# Reading an antibody interface on an AAA-ATPase-like domain-containing protein

The target was an AAA-ATPase-like domain-containing protein from Bacteroidales, possibly a single domain of it.

Target sequence: MDCIVETPDYIYIFEFKLDGTADEALRQIEEKGYARPYESDERTLYKIGVSFSSQTGTIDGWKMQG

The binder was an antibody Fv, with its heavy chain (HC) and light chain (LC) each numbered sequentially.

Starting sequences: VH: QVQLKQSGPGLVQPSQSLSITCTVSGFTSTSNEDHWVRQSPGKGLEWLGVIFTDGDTDYNTPFTSRLSINKDNSKSQVFFKMNSLQSNDTAIYYCARTNQSIFTVITYWGQGTLVTVSA VL: DILLTQSPVILSVSPGERVSFSCRASQSIFNYLHWYQQRTNGSPRLLIKYASTLADGIPSRFSGSGSGTDFTLSINSVESEDIADYYCQQDYRFPYTFGAGTKLELK

The target site combined a loop around Gly20 and Thr21, a helix bearing Asp23, Glu24 and Arg27, and a strand from Ile59 to Gln65, followed by the terminal Gly66. All structures and binding effects here were computed and would need experimental confirmation.

## 1. LC Tyr92 to Phe

In CDR-L3, LC Tyr92 packed against target Gln65 and hydrogen-bonded to Gln65 and the Gly66 backbone. Benchmarked against the starting design, the Phe variant ranked lower for predicted binding. The ring lay against target Met64, Gln65 and Gly66 without either bond, suggesting that packing could not replace polar contact.

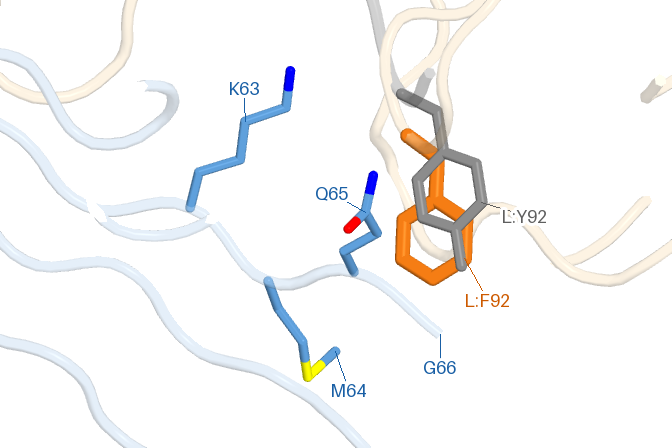
LC Tyr92 to Phe beside target Lys63 to Gly66, with the old side chain gray, the new one orange and target residues blue. Each close-up shows one of several predicted models, with close polar atoms joined by dashes; the text goes by what most predictions agree on, which may be fewer bonds.

## 2. LC Tyr32 to Asp

LC Tyr32, in CDR-L1, rested on target Lys63 and hydrogen-bonded to the Met64 backbone. Asp was predicted to be highly detrimental, and no reliable complex emerged. Although its charge complemented lysine, Asp probably lacked the necessary reach and packing surface.

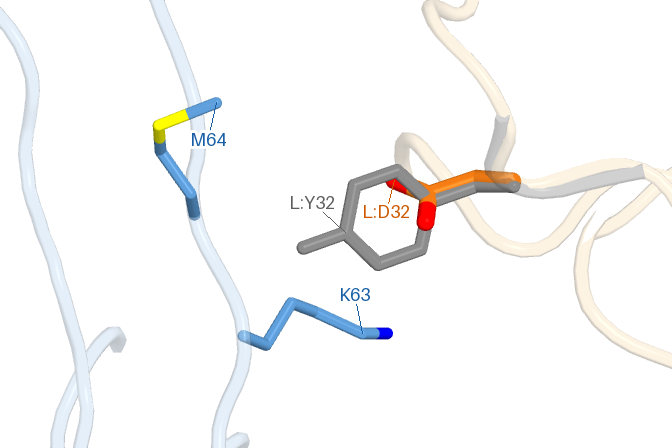
LC Tyr32 to Asp, overlaid on the earlier pose near target Lys63 and Met64.

## 3. LC Tyr92 to Phe and LC Tyr96 to Gly

LC Tyr92 bonded to target Gln65 and Gly66, while LC Tyr96, also in CDR-L3, hydrogen-bonded to target Asp23 and Lys63. With both mutations, the binder became far weaker in the model, and its placement was uncertain. Phe alone had cost less, implicating the Gly or the combination.

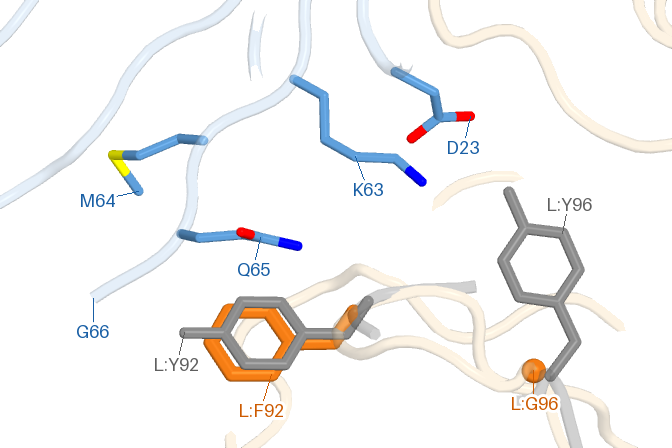
LC Tyr92 to Phe and LC Tyr96 to Gly, overlaid on the earlier pose near target Asp23 and Lys63 to Gly66.

## 4. LC Tyr96 to Phe

This mutation removed only the hydroxyl linking LC Tyr96 to target Asp23 and Lys63. Against the running best, it likely lost by a wide margin, again yielding no dependable pose. Since the ring remained, the hydroxyl's bridge between helix and strand appeared crucial.

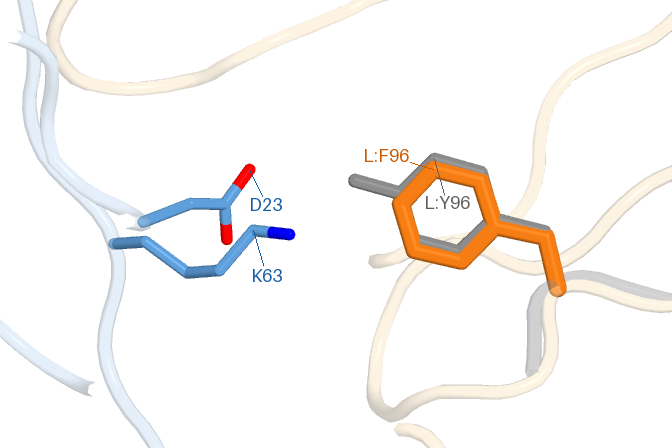
LC Tyr96 to Phe, overlaid on the earlier pose near target Asp23 and Lys63.

## 5. HC Thr53 to Ser

In CDR-H2, HC Thr53 hydrogen-bonded to target Glu24 through its backbone and side chain. In silico, the Ser variant's affinity was on par with the running best. Both bonds survived, so the methyl group seemed dispensable. Thr was retained.

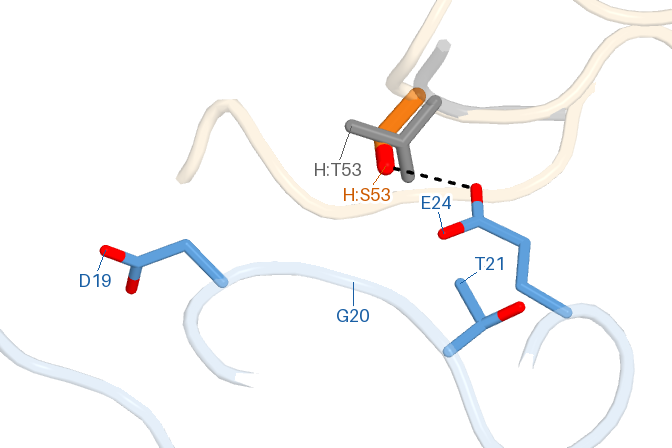
HC Thr53 to Ser near target Thr21 and Glu24.

## 6. HC Thr57 to Ser

HC Thr57, in CDR-H2, only grazed target Arg27. With Ser in place, the binder was predicted to bind better, and this became the running best. Ser remained peripheral. HC Asp56 lost an unfavorable approach to target Glu31, but HC Asp58 lost its salt bridge to target Arg27, so the contacts offered no clear explanation.

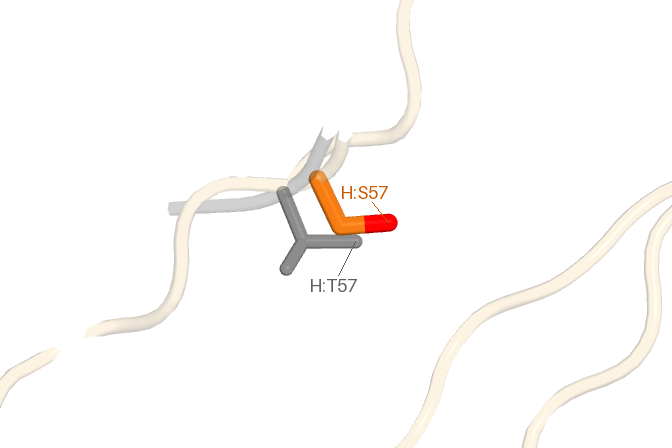
HC Thr57 to Ser, with no target residue close enough to draw.

## 7. HC Phe52 to Tyr

HC Phe52, in CDR-H2, lay against target Asp23, Glu24 and Arg27. Benchmarked against the running best, the Tyr variant ranked far lower for predicted binding. Its ring kept those neighbors and the HC Asp58 salt bridge returned, but HC Ser101 lost its backbone bond to target Asp60, and LC Arg93 and LC Phe94 lost packing. Accommodating the hydroxyl may have shifted the whole binder.

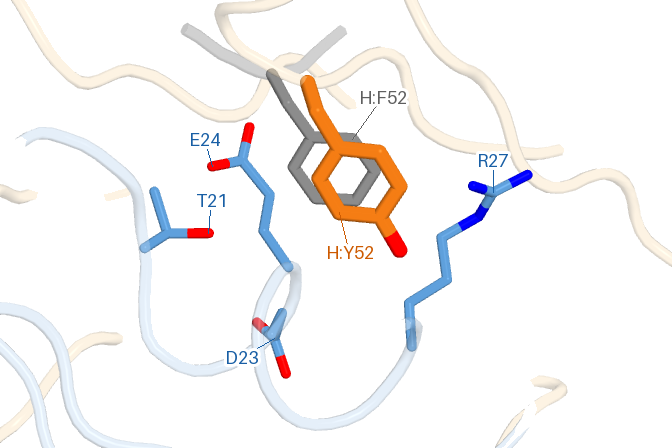
HC Phe52 to Tyr against target Asp23, Glu24 and Arg27.

## 8. LC Tyr92 to Asn

LC Tyr92 still contacted target Gln65 and Gly66. Asn was predicted to be beneficial and was carried forward. It bonded to the target Met64 backbone and kept the main-chain bond to Gln65. Meanwhile, HC Ile102 gained a backbone bond to target Trp62, although bonds to target Glu24 and Asp60 were lost. Together with the Phe result, this suggested that hydrogen bonding mattered more here than a ring.

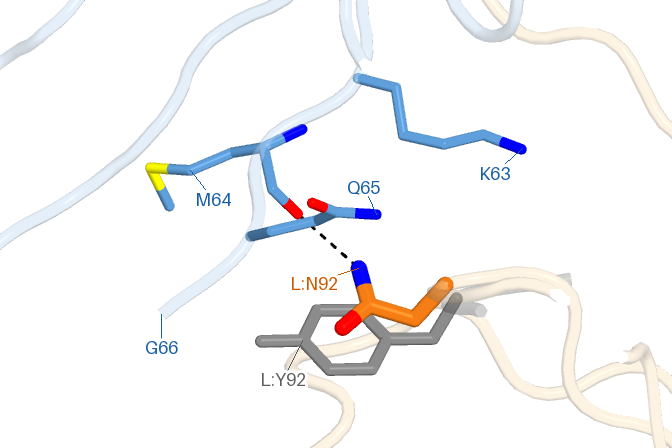
LC Tyr92 to Asn beside target Lys63 to Gly66.

## 9. HC Thr30 to Leu and HC Ile102 to Phe

HC Thr30, in CDR-H1, had no persistent contact. HC Ile102, in CDR-H3, packed along target Ile59 to Trp62 and shared a backbone bond with Trp62. Once both mutations were introduced, the binder became tighter in the model, giving a new running best.

HC Leu30 reached target Gln55, and HC Phe102 packed on target Ile59 and Trp62 without the backbone bond. HC Gln100 and HC Ser101 regained their bonds to the target Asp60 backbone. Added nonpolar contact may have helped, but neither mutation could be credited alone.

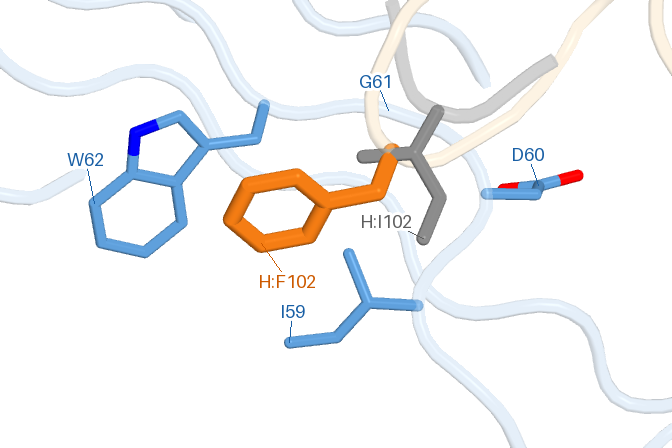
HC Ile102 to Phe beside target Ile59 to Trp62.

## 10. HC Ile106 to Thr

HC Ile106, in CDR-H3, made no lasting target contact. Against the running best, Thr likely lost on binding. It also stayed off the target, yet HC Gln100 switched partners and HC Ser101 lost its bond to target Asp60. Ile may have supported the loop's shape.

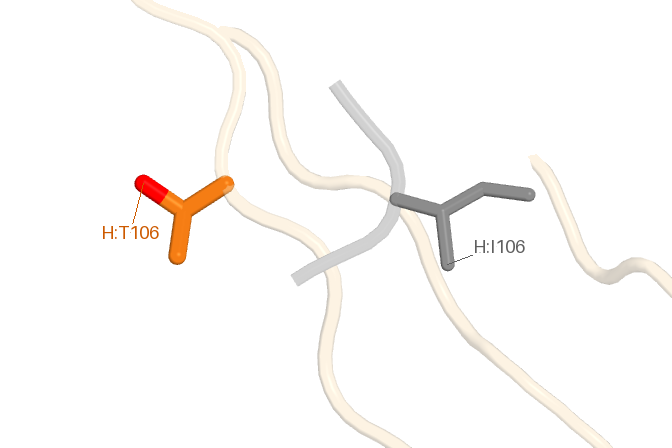
HC Ile106 to Thr, with the old binder overlaid on the new pose and no target residue close enough to draw.

## 11. LC Arg93 to Ser

LC Arg93, in CDR-L3, packed on target Gln65 and hydrogen-bonded to the Gly66 backbone. In silico, the Ser variant's affinity declined. Ser merely brushed target Gln65 and was probably too short to reach the chain's end.

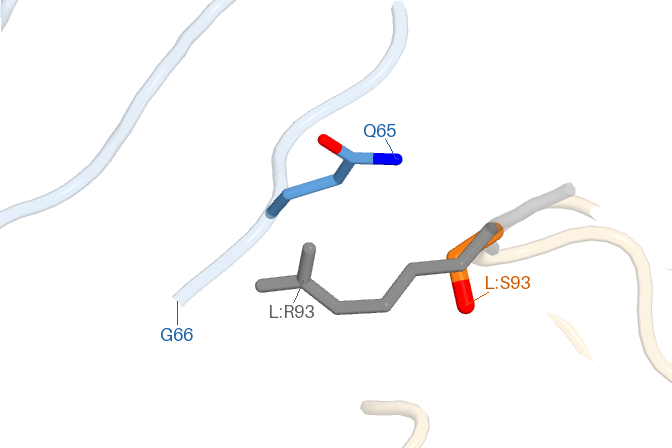
LC Arg93 to Ser near target Gln65 and Gly66.

## 12. HC Asn32 to Asp and HC Asp58 to Val

HC Asn32, in CDR-H1, lightly touched target Thr21, while HC Asp58, in CDR-H2, again formed a salt bridge with target Arg27. With both replaced, the binder was expected to bind worse. HC Asp32 made no stable contact, and HC Val58 only packed on target Arg27. Either the lost charge pair or the new charge near an acidic surface could have been responsible.

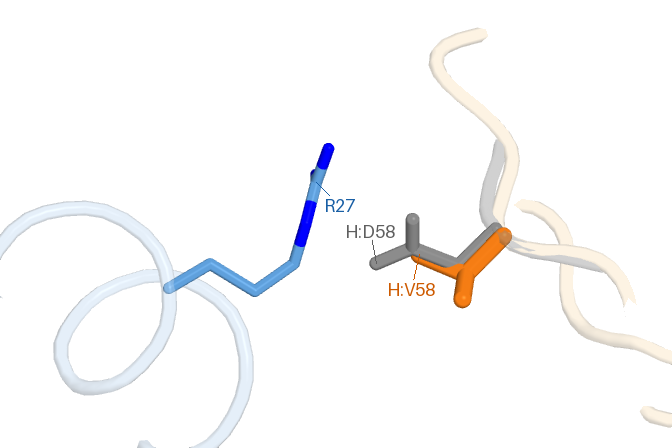
HC Asp58 to Val beside target Arg27.

## 13. LC Phe30 to Tyr and LC Arg93 to Gln

LC Phe30, in CDR-L1, covered target Tyr46 and Met64 to Gly66, while LC Arg93 held target Gln65 and Gly66. The double variant ranked below the running best for predicted binding. LC Tyr30 bonded to the target Gly66 backbone but packed only on Tyr46 and Met64. LC Gln93 scarcely reached the target, echoing Ser, so losing Arg plausibly contributed, while Tyr's own effect remained unresolved.

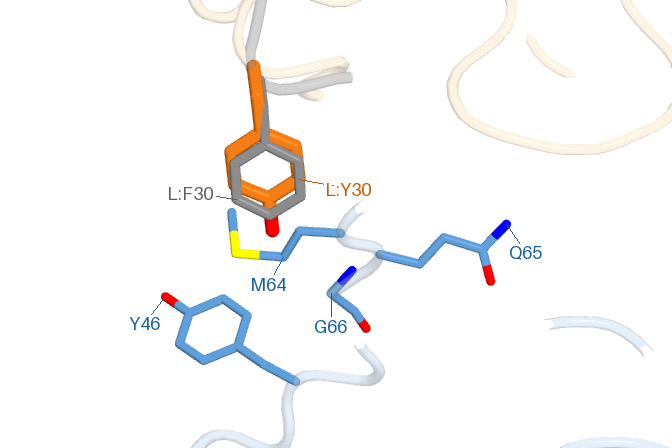
LC Phe30 to Tyr near target Tyr46 and Met64 to Gly66.

## 14. HC Thr104 to Leu

HC Thr104, in CDR-H3, skimmed target Asp60 and Gly61. Leu was predicted to be detrimental. It packed on target Thr21, and neighboring residues gained packing, but HC Leu30, HC Ser31 and HC Gln100 each lost a contact. The extra bulk may have displaced these loops.

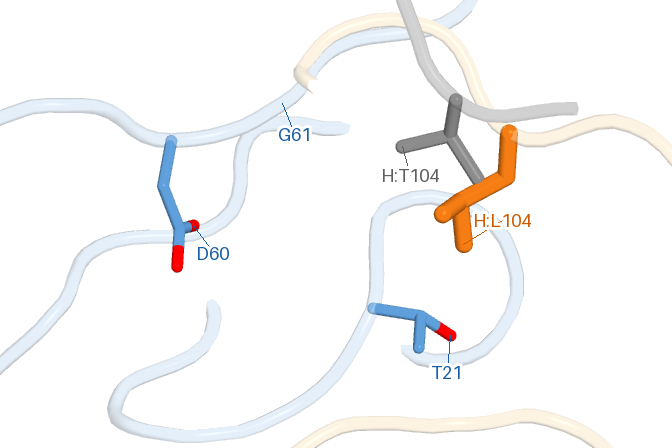
HC Thr104 to Leu among target Thr21, Asp60 and Gly61.

## 15. HC Leu30 to Lys

HC Leu30 rested against target Gln55. With Lys introduced, the modelled binder became neither tighter nor weaker, and Leu stayed. Lys kept the packing and added hydrogen bonds to target Ser54 and Gln55, which perhaps only replaced bonds to water.

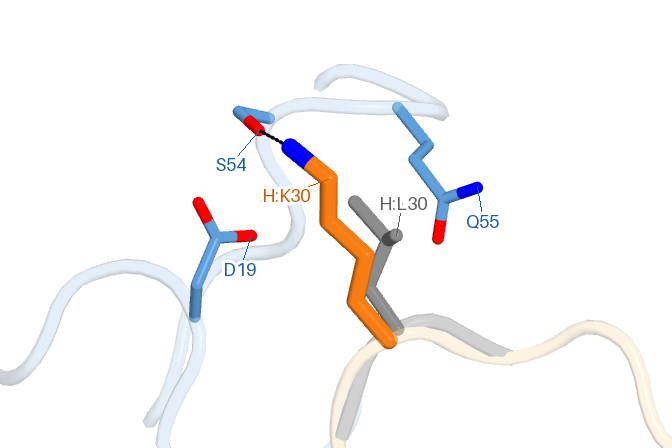
HC Leu30 to Lys near target Asp19, Ser54 and Gln55.

## 16. HC Ser101 to Arg

HC Ser101, in CDR-H3, formed a backbone-to-backbone bond with target Asp60. Against the running best, Arg likely lost heavily. It found no steady partner, HC Gln100 lost its bond to target Asp60, and HC Phe102 left target Ile59 and Trp62. Despite the nearby negative charge, Arg was probably too large for this close approach.

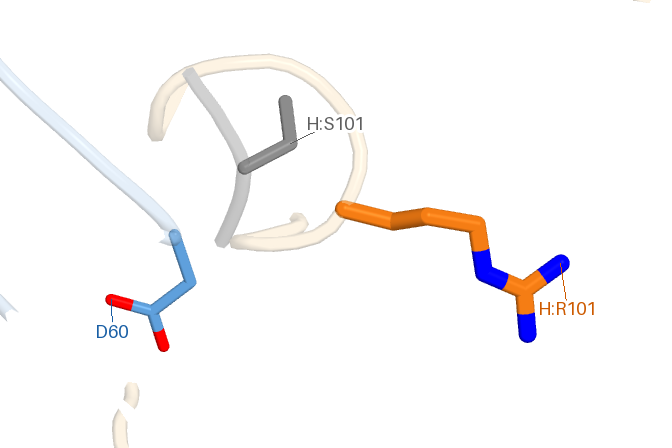
HC Ser101 to Arg near target Asp60.

## 17. HC Leu30 to Phe

HC Leu30's contact was its packing on target Gln55. In silico, the Phe variant's affinity matched the running best, and it was not adopted. Phe kept that packing, added a backbone bond to target Gln55 and reached target Asp19. Like Lys, it pointed to a tolerant position.

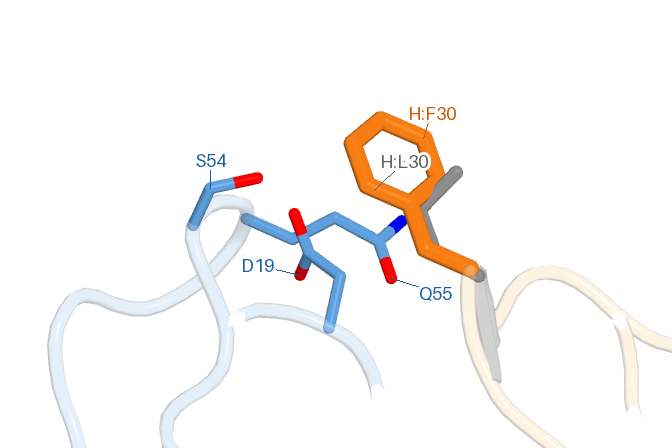
HC Leu30 to Phe near target Asp19, Ser54 and Gln55.

## What the predictions favored

Design 9 was the best overall, carrying HC Thr30 to Leu, HC Thr57 to Ser, HC Ile102 to Phe and LC Tyr92 to Asn. It was predicted to bind far better than the start, with a confidently modelled interface.

Final sequences: VH: QVQLKQSGPGLVQPSQSLSITCTVSGFTSLSNEDHWVRQSPGKGLEWLGVIFTDGDSDYNTPFTSRLSINKDNSKSQVFFKMNSLQSNDTAIYYCARTNQSFFTVITYWGQGTLVTVSA VL: DILLTQSPVILSVSPGERVSFSCRASQSIFNYLHWYQQRTNGSPRLLIKYASTLADGIPSRFSGSGSGTDFTLSINSVESEDIADYYCQQDNRFPYTFGAGTKLELK

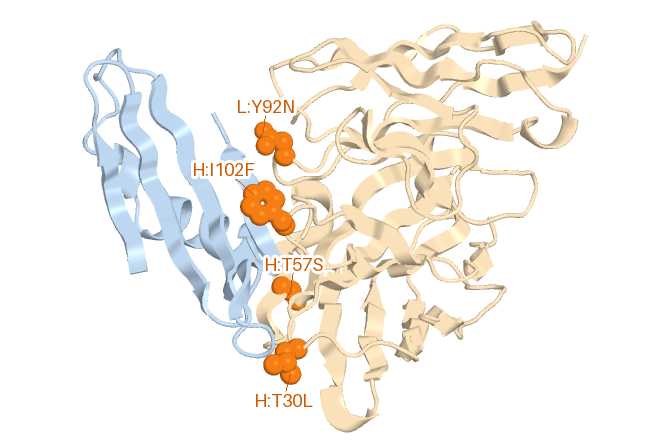
The final complex, with the target pale blue, the binder pale orange and side chains that differ from the start shown as orange spheres.

On the light chain, the predictions favored side chains that both reached the target and hydrogen-bonded to it. LC Tyr96 bridged target Asp23 and Lys63, LC Tyr32 and LC Asn92 bonded to the target Met64 backbone, and the long LC Arg93 reached target Gly66.

On the heavy chain, they favored HC Phe52 against the helix and a small HC Ser101 against the strand. The best design also placed HC Phe102 on target Ile59 and Trp62 and HC Asp58 beside target Arg27, though neither was tested alone. HC position 30 accepted Leu, Lys or Phe, and HC Ser57 helped for unclear reasons.

The models argued against removing the hydroxyl at LC position 96, adding one at HC position 52, shortening LC Tyr32 or LC Arg93, enlarging HC Ser101 or HC Thr104, and making HC Ile106 polar. Overall, this target appeared to want close hydrogen bonding along its terminal strand, supported by packing that left those bonds undisturbed.